Substitutions in an antibody Fv against a Bradyrhizobium helix-turn-helix protein

The target is a helix-turn-helix domain-containing protein from Bradyrhizobium, or possibly one domain of it: MMRRANEIDGIIGANLRFYRLMREMTQEQLGLAVGLSFQQIQKYEKALNRVAVSTLLDISKALDIPMVLFWTERQSAQSVTLEGREAQLPDAF

The starting binder is an Fv of 223 residues: VH: EVQLVESGGGLVQPGGSLRLSCAASEFTLSSGSMSWVRQAPGKGLEWVSVIYRNGSTYYADSVKGRFTISRDNSKNTLYLQMNSLRAEDTGVYYCARLPFLAKGYWGQGTLVTVSS VL: DIQMTQSPSSLSASVGDRVTITCQASQDISDDLNWYQQKPGKAPKLLIFDADKLVTGVPSRFSASGSGTDFTFTISSLQPEDIATYYCHQFSITPKTFGQGTRLEIK

Predicted structure:
Amino acid sequence: MMRRANEIDGIIGANLRFYRLMREMTQEQLGLAVGLSFQQIQKYEKALNRVAVSTLLDISKALDIPMVLFWTERQSAQSVTLEGREAQLPDAF
Amino acid sequence: EVQLVESGGGLVQPGGSLRLSCAASEFTLSSGSMSWVRQAPGKGLEWVSVIYRNGSTYYADSVKGRFTISRDNSKNTLYLQMNSLRAEDTGVYYCARLPFLAKGYWGQGTLVTVSS
Amino acid sequence: DIQMTQSPSSLSASVGDRVTITCQASQDISDDLNWYQQKPGKAPKLLIFDADKLVTGVPSRFSASGSGTDFTFTISSLQPEDIATYYCHQFSITPKTFGQGTRLEIK
Repeated sequence: MMRRANEIDGIIGANLRFYRLMREMTQEQLGLAVGLSFQQIQKYEKALNRVAVSTLLDISKALDIPMVLFWTERQSAQSVTLEGREAQLPDAF
Repeated sequence: EVQLVESGGGLVQPGGSLRLSCAASEFTLSSGSMSWVRQAPGKGLEWVSVIYRNGSTYYADSVKGRFTISRDNSKNTLYLQMNSLRAEDTGVYYCARLPFLAKGYWGQGTLVTVSS
Repeated sequence: DIQMTQSPSSLSASVGDRVTITCQASQDISDDLNWYQQKPGKAPKLLIFDADKLVTGVPSRFSASGSGTDFTFTISSLQPEDIATYYCHQFSITPKTFGQGTRLEIK
């Protein structure tokens, strides 16, 4: 039983979803870019499957996000709501 | 303030064509995704098309092959070329900036009526 | 394409009532769902993003929950200004589809 690995997979999944949404990519678009189905991307985001390092590297390139950010814990879930800048990238402020 | 202003709507016969325009101000269209969403009289919202930041385009099945979304970055304007129009294409067409993590912006809409 | 099924299609309620609207996706869309309010003659307004997150400035009587395929939107105490049509909208898979809408009226 890999309790710590499960927690890190959860962080990676949540960050994968966050950065994909920040780049305005659907699960299908990301999957196409890295040779995977949208169902596989969805499973990664839910931490139902572990993401191989080589796959995570491909994803980081597709999203143009430094790979380290996928396992770096962001602020609490409220940071997306409270710091509207990350959750809401204003189009013309 | 960000503004999206649609134009080009009007009355057209079935089989005809129209080109809708959406002029953006205080916002660079190419910095994010842009969508067309329509609404038939008394009906719900129907997503029509999107052009993403990288230029990829997607269409609802009901319009695929007949409508073309495009943008002109020098004029900061989004377009929807509508060909082979049908009565069921009648409705108000909204230009929308619908980012996934922000509230976005909608224009006021332009009416397209397709009838004999 | 993902079909989004909203229930009910319309409903009447009294001021102060708790109102619940549901939205069901034909496939798992995770949390990739927004809720919009559209008042007559106006463009839609985003109320809830990311399944359950309230847009800044939206009254706290609005809330939502759900993940995967089953989503719920709630007005805890209906106000007269809440007369509108409400839509769910998925953005997990292109084409990004709307529910058919729920028209809310005051008795």

Numbering runs sequentially along each chain, and Fv residues are marked heavy-chain or light-chain. All structures and binding outcomes here are predictions, with no measurements behind them.

The site centres on a target helix carrying R17, R20 and L21, followed by a loop of E24, M25 and T26. In the starting model, heavy-chain F100 lies across target L21 and this loop, while heavy-chain R97 pairs with target E24. Light-chain aspartates meet target R17, R20 and K46, and the footprint extends to target Q27, Q29, F38 and Q42. Each mutant is compared with its parent sequence, the best design up to that point.

The first mutant combines heavy-chain A102L with light-chain K53N and I93Y, and on this prediction binding would be weaker. In the parent, heavy-chain A102 grazes target A87 and L89, light-chain I93 rests on target F38, and light-chain K53 has no lasting contact. The larger side chains may crowd the interface, but the mutant cannot be placed reliably enough to tell.

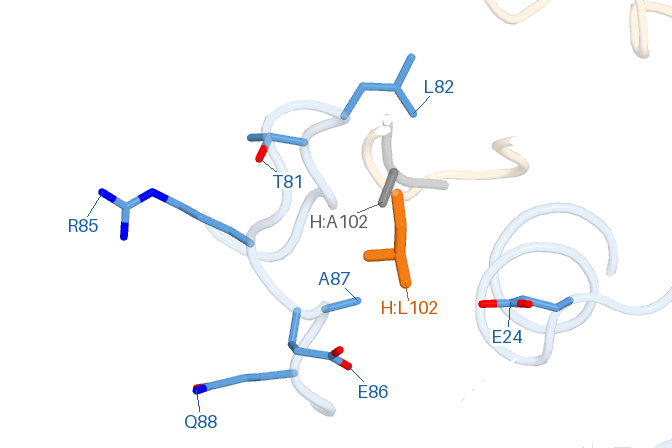
Heavy-chain A102L near target E24 and A87, with the old side chain gray, the new one orange and target residues blue. Each close-up shows one of several predicted models, with close polar atoms joined by dashes; a bond that most other predictions lack is treated as absent in the text.

For light-chain Q27L with D32Y, the model suggests lower affinity than before. Light-chain Q27 only brushes target F38, whereas light-chain D32 forms salt bridges to target R17 and R20. Tyrosine cannot supply that charge, which makes it the likelier culprit, although no dependable bound structure emerges.

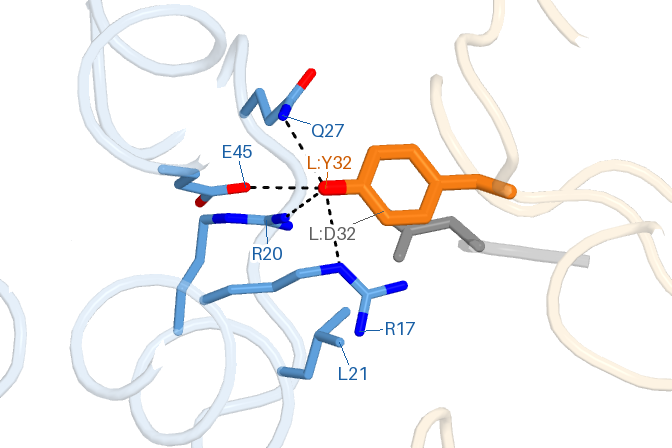
Light-chain D32Y with target R17, R20, L21 and Q27.

Introduced together, heavy-chain Y58W, R97Y and F100A have little effect on predicted binding, so the parent sequence stays. Heavy-chain W58 loses the tyrosine's packing against target Q29, and heavy-chain Y97 holds target E24 by a hydrogen bond in place of a salt bridge. Heavy-chain A100 keeps target L21 but gives up the loop. The Fv shifts and brings light-chain K96 against target T26, which may offset some of the losses.

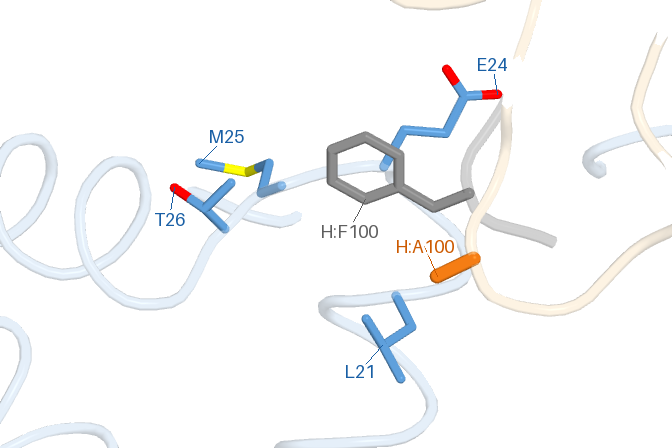
Heavy-chain F100A with target L21, E24, M25 and T26.

With heavy-chain F100V and Y105H and light-chain F91H in place, the Fv is expected to bind less well. Heavy-chain F100 and light-chain F91 both cover target L21 in the parent, and heavy-chain Y105 lies against target D91. Poorer hydrophobic cover for the leucine is a plausible cause, but the mutant's position is uncertain.

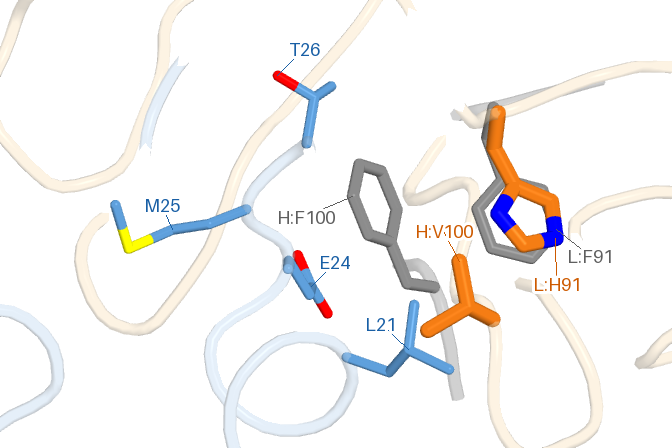
Heavy-chain F100V and light-chain F91H with target L21, E24, M25 and T26.

The heavy-chain K103S mutant performs worse than the parent sequence in the calculation. The lysine has no persistent target contact and the serine mutant has no well-defined binding mode, so the contacts do not explain this result.

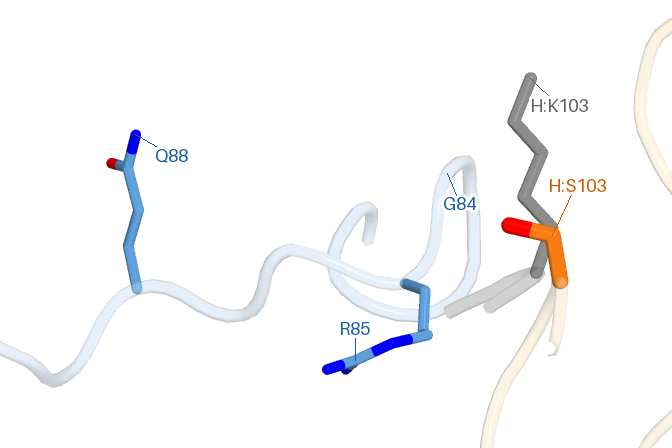
Heavy-chain K103S with target G84, R85 and Q88.

Light-chain D31T would, as modelled, weaken binding. The aspartate takes part in a backbone hydrogen bond with target R17, which threonine could in principle keep. Losing negative charge beside an arginine may be what matters, but there is no trustworthy mutant complex to check.

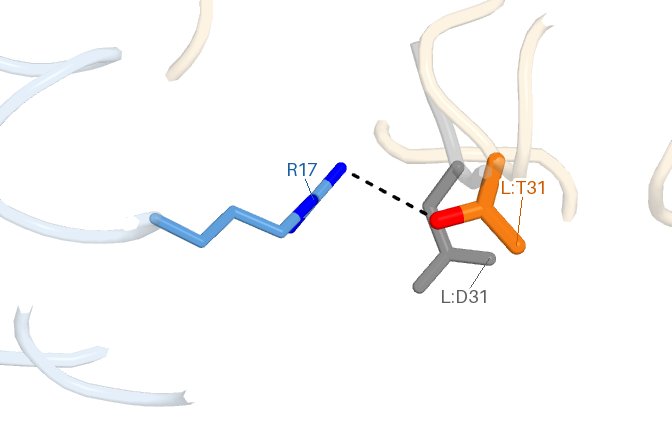
Light-chain D31T with target R17.

The model suggests that heavy-chain F100W lowers affinity. Phenylalanine fits against target L21 and the adjoining loop, whereas the tryptophan mutant finds no convincing placement. The indole is perhaps too bulky for this spot.

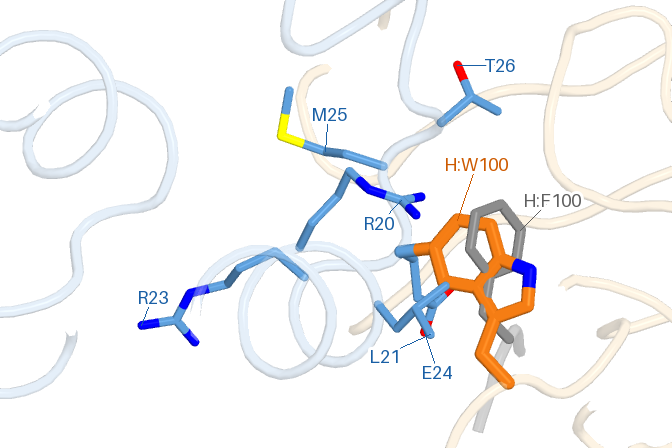
Heavy-chain F100W with target L21, E24, M25 and T26.

When heavy-chain Y105R and light-chain D32Y are introduced, predicted binding suffers. The pair removes a ring that lies against target D91 and the carboxylate serving target R17 and R20. The new contacts are unresolved, but making the Fv more positive plausibly suits those arginines poorly.

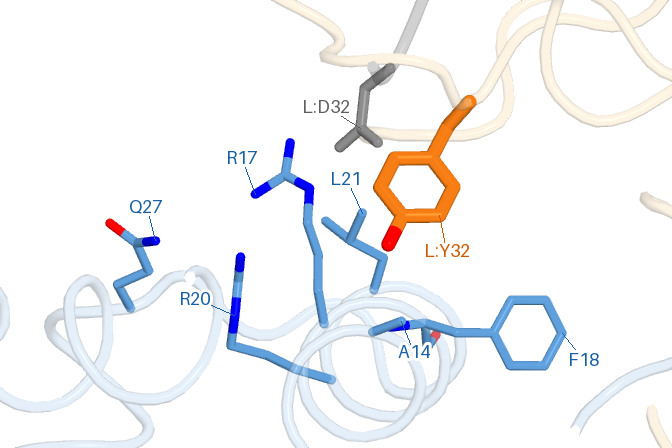
Light-chain D32Y with target R17, F18, R20 and L21.

Carrying heavy-chain L101I and Y105V plus light-chain D50Q, the Fv is expected to bind worse. In the parent, heavy-chain L101 nestles against target F18, L21 and M22, heavy-chain Y105 meets target D91, and light-chain D50 pairs with target R17. Shape and charge change together, and without a reliable complex their effects cannot be separated.

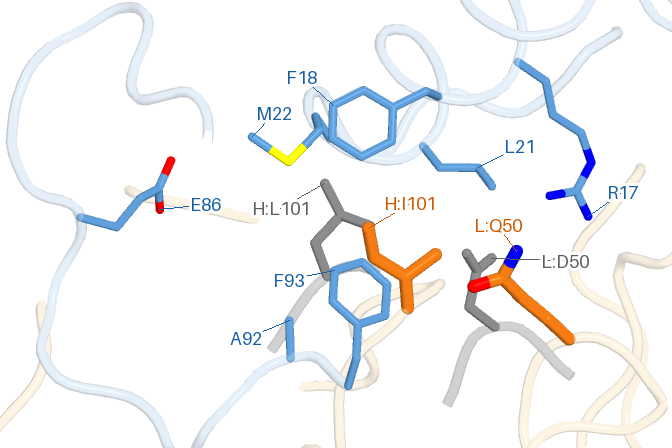
Heavy-chain L101I and light-chain D50Q with target R17, F18, L21 and M22.

The mutant with heavy-chain G32L and R97T and light-chain D32Y falls below the parent sequence in the prediction, and its placement is unclear. Heavy-chain G32 only skims target E24, but the other substitutions remove salt bridges to target E24, R17 and R20. Light-chain D32Y has now appeared in three unfavorable mutants, which is suggestive, though it has never been alone.

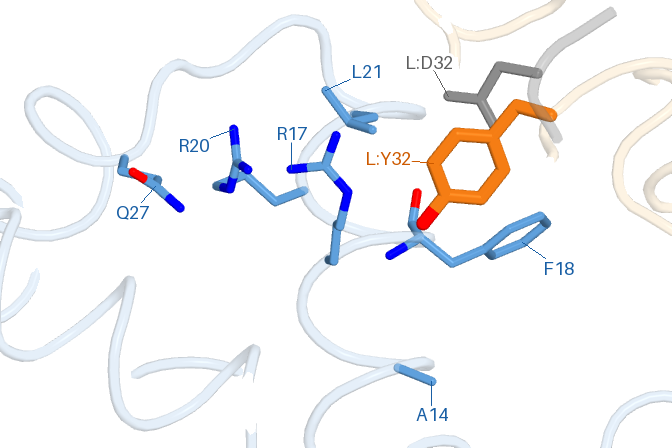
Light-chain D32Y with target A14, R17, R20 and Q27.

Heavy-chain S33A with light-chain S92A and K96L would, on this prediction, make binding far stronger, and this mutant becomes the parent sequence. Both serines give up side-chain hydrogen bonds, but backbone bonding persists: heavy-chain A33 still holds target E24, and light-chain A92 pairs with the backbone of target E28 in place of Q27. Light-chain L96 lightly touches target T26, where the lysine had no stable contact.

The Fv also shifts, so that heavy-chain Y52 packs against target T26, heavy-chain S56 hydrogen-bonds to target Q29, and heavy-chain K103 meets target E83. Shedding hydroxyls and a charge may let it settle better around the target loop, but no single substitution can take the credit.

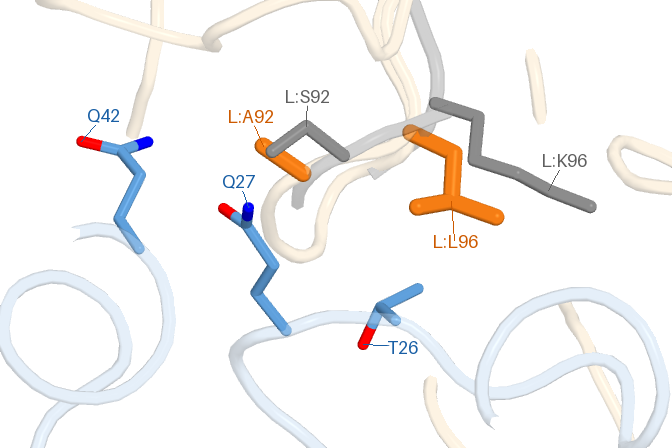
Light-chain S92A and K96L with target T26, Q27 and Q42.

For heavy-chain A102D with light-chain D50Q, the model suggests higher affinity, and both are carried forward. Light-chain Q50 trades salt bridges with target R17 and R85 for packing against target L21. Heavy-chain D102 loses the alanine's glancing contact with target L82 and E86. Elsewhere, heavy-chain R53 gains a salt bridge to target D64 and packing against target R23, heavy-chain R97 packs against target E24, and heavy-chain K103 leaves target E83. The gain may come from this wider rearrangement. Light-chain D50Q was also part of an earlier unfavorable mutant, so its own contribution remains open.

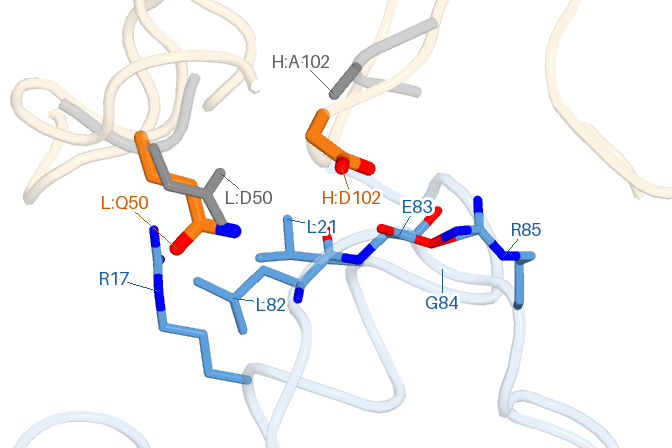
Light-chain D50Q and heavy-chain A102D with target R17, L21, L82 and R85.

Introduced into this parent, heavy-chain F100S severely impairs predicted binding. The ring spanned target L21, E24, M25 and T26, whereas serine scarcely reaches E24. Heavy-chain A33, R53 and Y58 also lose interactions with target E24, D64 and Q29, respectively. New contacts, including a salt bridge from light-chain D31 to target R17, do not compensate. The ring seems to seat the heavy chain in this arrangement, although alanine was tolerated in an earlier parent, with other substitutions and a shift of the Fv.

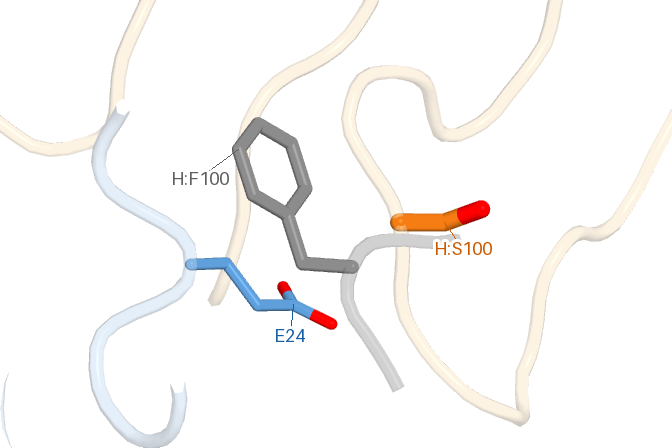
Heavy-chain F100S with target E24, the old binder superimposed on the new pose.

With heavy-chain Y52L and light-chain F91N in place, the Fv is expected to bind more weakly. Heavy-chain L52 keeps target Q29 but exchanges T26 for M25. Light-chain N91 gives up target L21 and only grazes T26. Hydrogen bonds from heavy-chain S56 and Y58 to target Q29 also disappear, so both hydrophobic and polar losses may contribute.

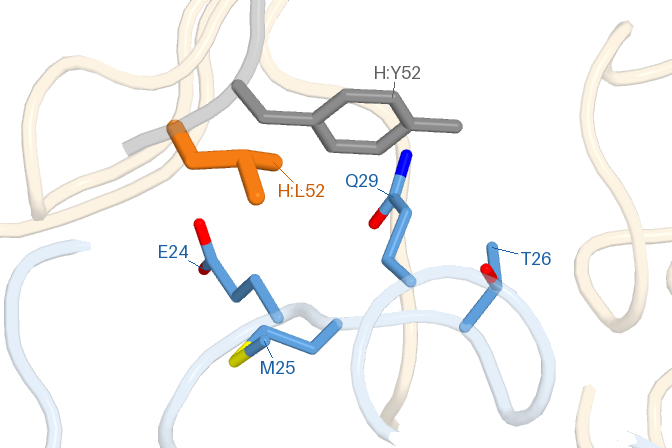
Heavy-chain Y52L with target E24, M25, T26 and Q29.

The heavy-chain Y58T mutant outperforms the parent sequence in the calculation and replaces it. Tyrosine packed against and hydrogen-bonded to target Q29, while threonine makes no lasting contact. However, light-chain T94 gains a hydrogen bond to target E28, and heavy-chain K103 gains a backbone hydrogen bond with target R85. The benefit appears indirect, with the smaller residue perhaps allowing a better fit elsewhere.

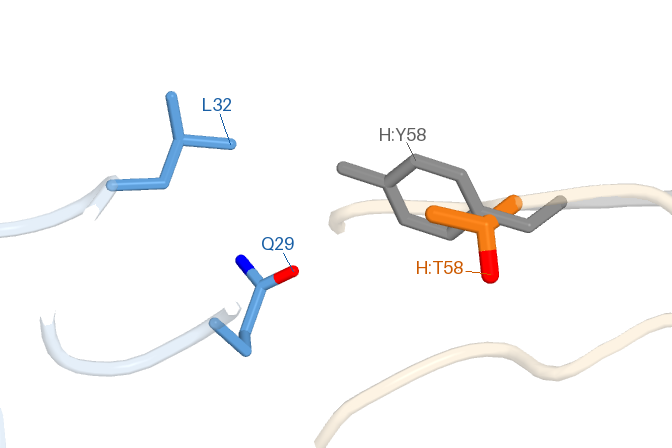
Heavy-chain Y58T with target Q29 and L32.

Heavy-chain R97D with K103D would, as modelled, make binding much weaker. Heavy-chain D97 forms a salt bridge with target R85, which the arginine faced as a like charge, but it turns the salt bridge with target E24 into a close approach of two acids. Heavy-chain D103 loses the backbone bond with target R85 and just brushes target L82. Repulsion at target E24 is a reasonable explanation, though losing the lysine alone was also costly earlier.

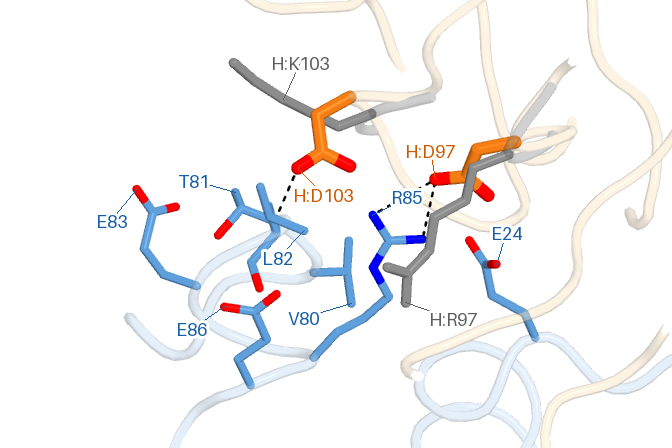
Heavy-chain R97D and K103D with target E24, L82 and R85.

The model suggests that heavy-chain T28Q leaves affinity about where it was, and the substitution is not kept. Neither side chain engages the target consistently.

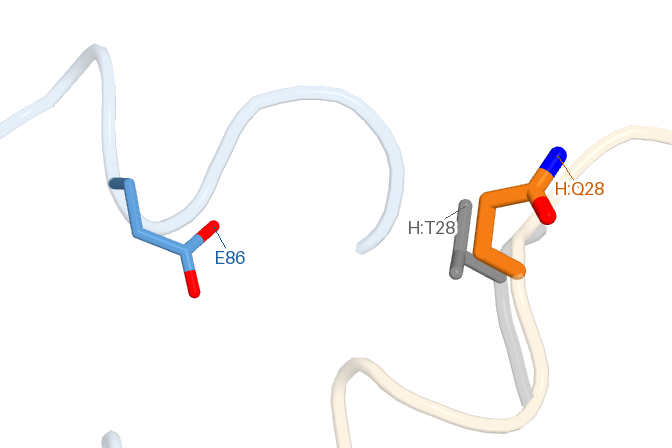
Heavy-chain T28Q with target E86.

The best design therefore carries heavy-chain S33A, Y58T and A102D with light-chain D50Q, S92A and K96L. It is predicted to bind far better than the starting Fv, and its interface is modelled with confidence.

Its sequence is: VH: EVQLVESGGGLVQPGGSLRLSCAASEFTLSSGAMSWVRQAPGKGLEWVSVIYRNGSTTYADSVKGRFTISRDNSKNTLYLQMNSLRAEDTGVYYCARLPFLDKGYWGQGTLVTVSS VL: DIQMTQSPSSLSASVGDRVTITCQASQDISDDLNWYQQKPGKAPKLLIFQADKLVTGVPSRFSASGSGTDFTFTISSLQPEDIATYYCHQFAITPLTFGQGTRLEIK

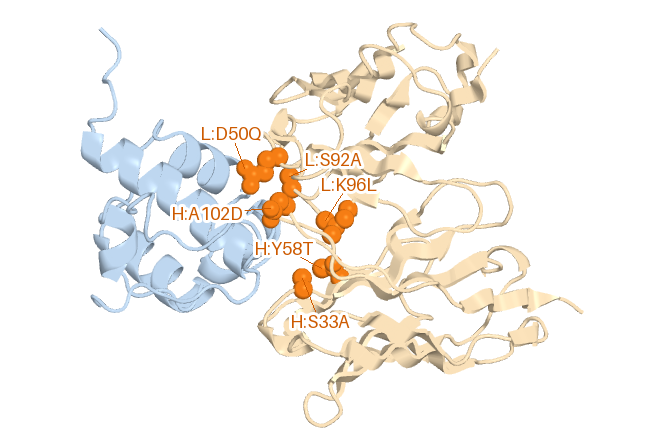
The whole final complex, with the target pale blue, the binder pale orange and side chains that differ from the start as orange spheres.

The predictions favor a hydrophobic centre over target L21 and the E24 to T26 loop, built from heavy-chain F100 and L101 and light-chain F91, with light-chain Q50 alongside. Around it they favor matched charges: light-chain D32 for target R17 and R20, and heavy-chain R97 for target E24, where a hydrogen-bonding tyrosine is also tolerated in one combination. Light-chain D28 and heavy-chain R53 pair with target K46 and D64, though neither was varied.

Along target E24 to Q29, the favored design uses backbone hydrogen bonds from small residues at heavy-chain 33 and light-chain 92, adopted together with leucine at light-chain 96. It adds aromatic packing from heavy-chain Y52 and hydrogen bonds from heavy-chain S56 and light-chain T94, with a compact threonine at heavy-chain 58.

Single substitutions argue against tryptophan or serine at heavy-chain 100, serine at heavy-chain 103 and threonine at light-chain 31. Less directly, the predictions discourage tyrosine at light-chain 32, polar residues at light-chain 91 and an acid at heavy-chain 97 facing target E24.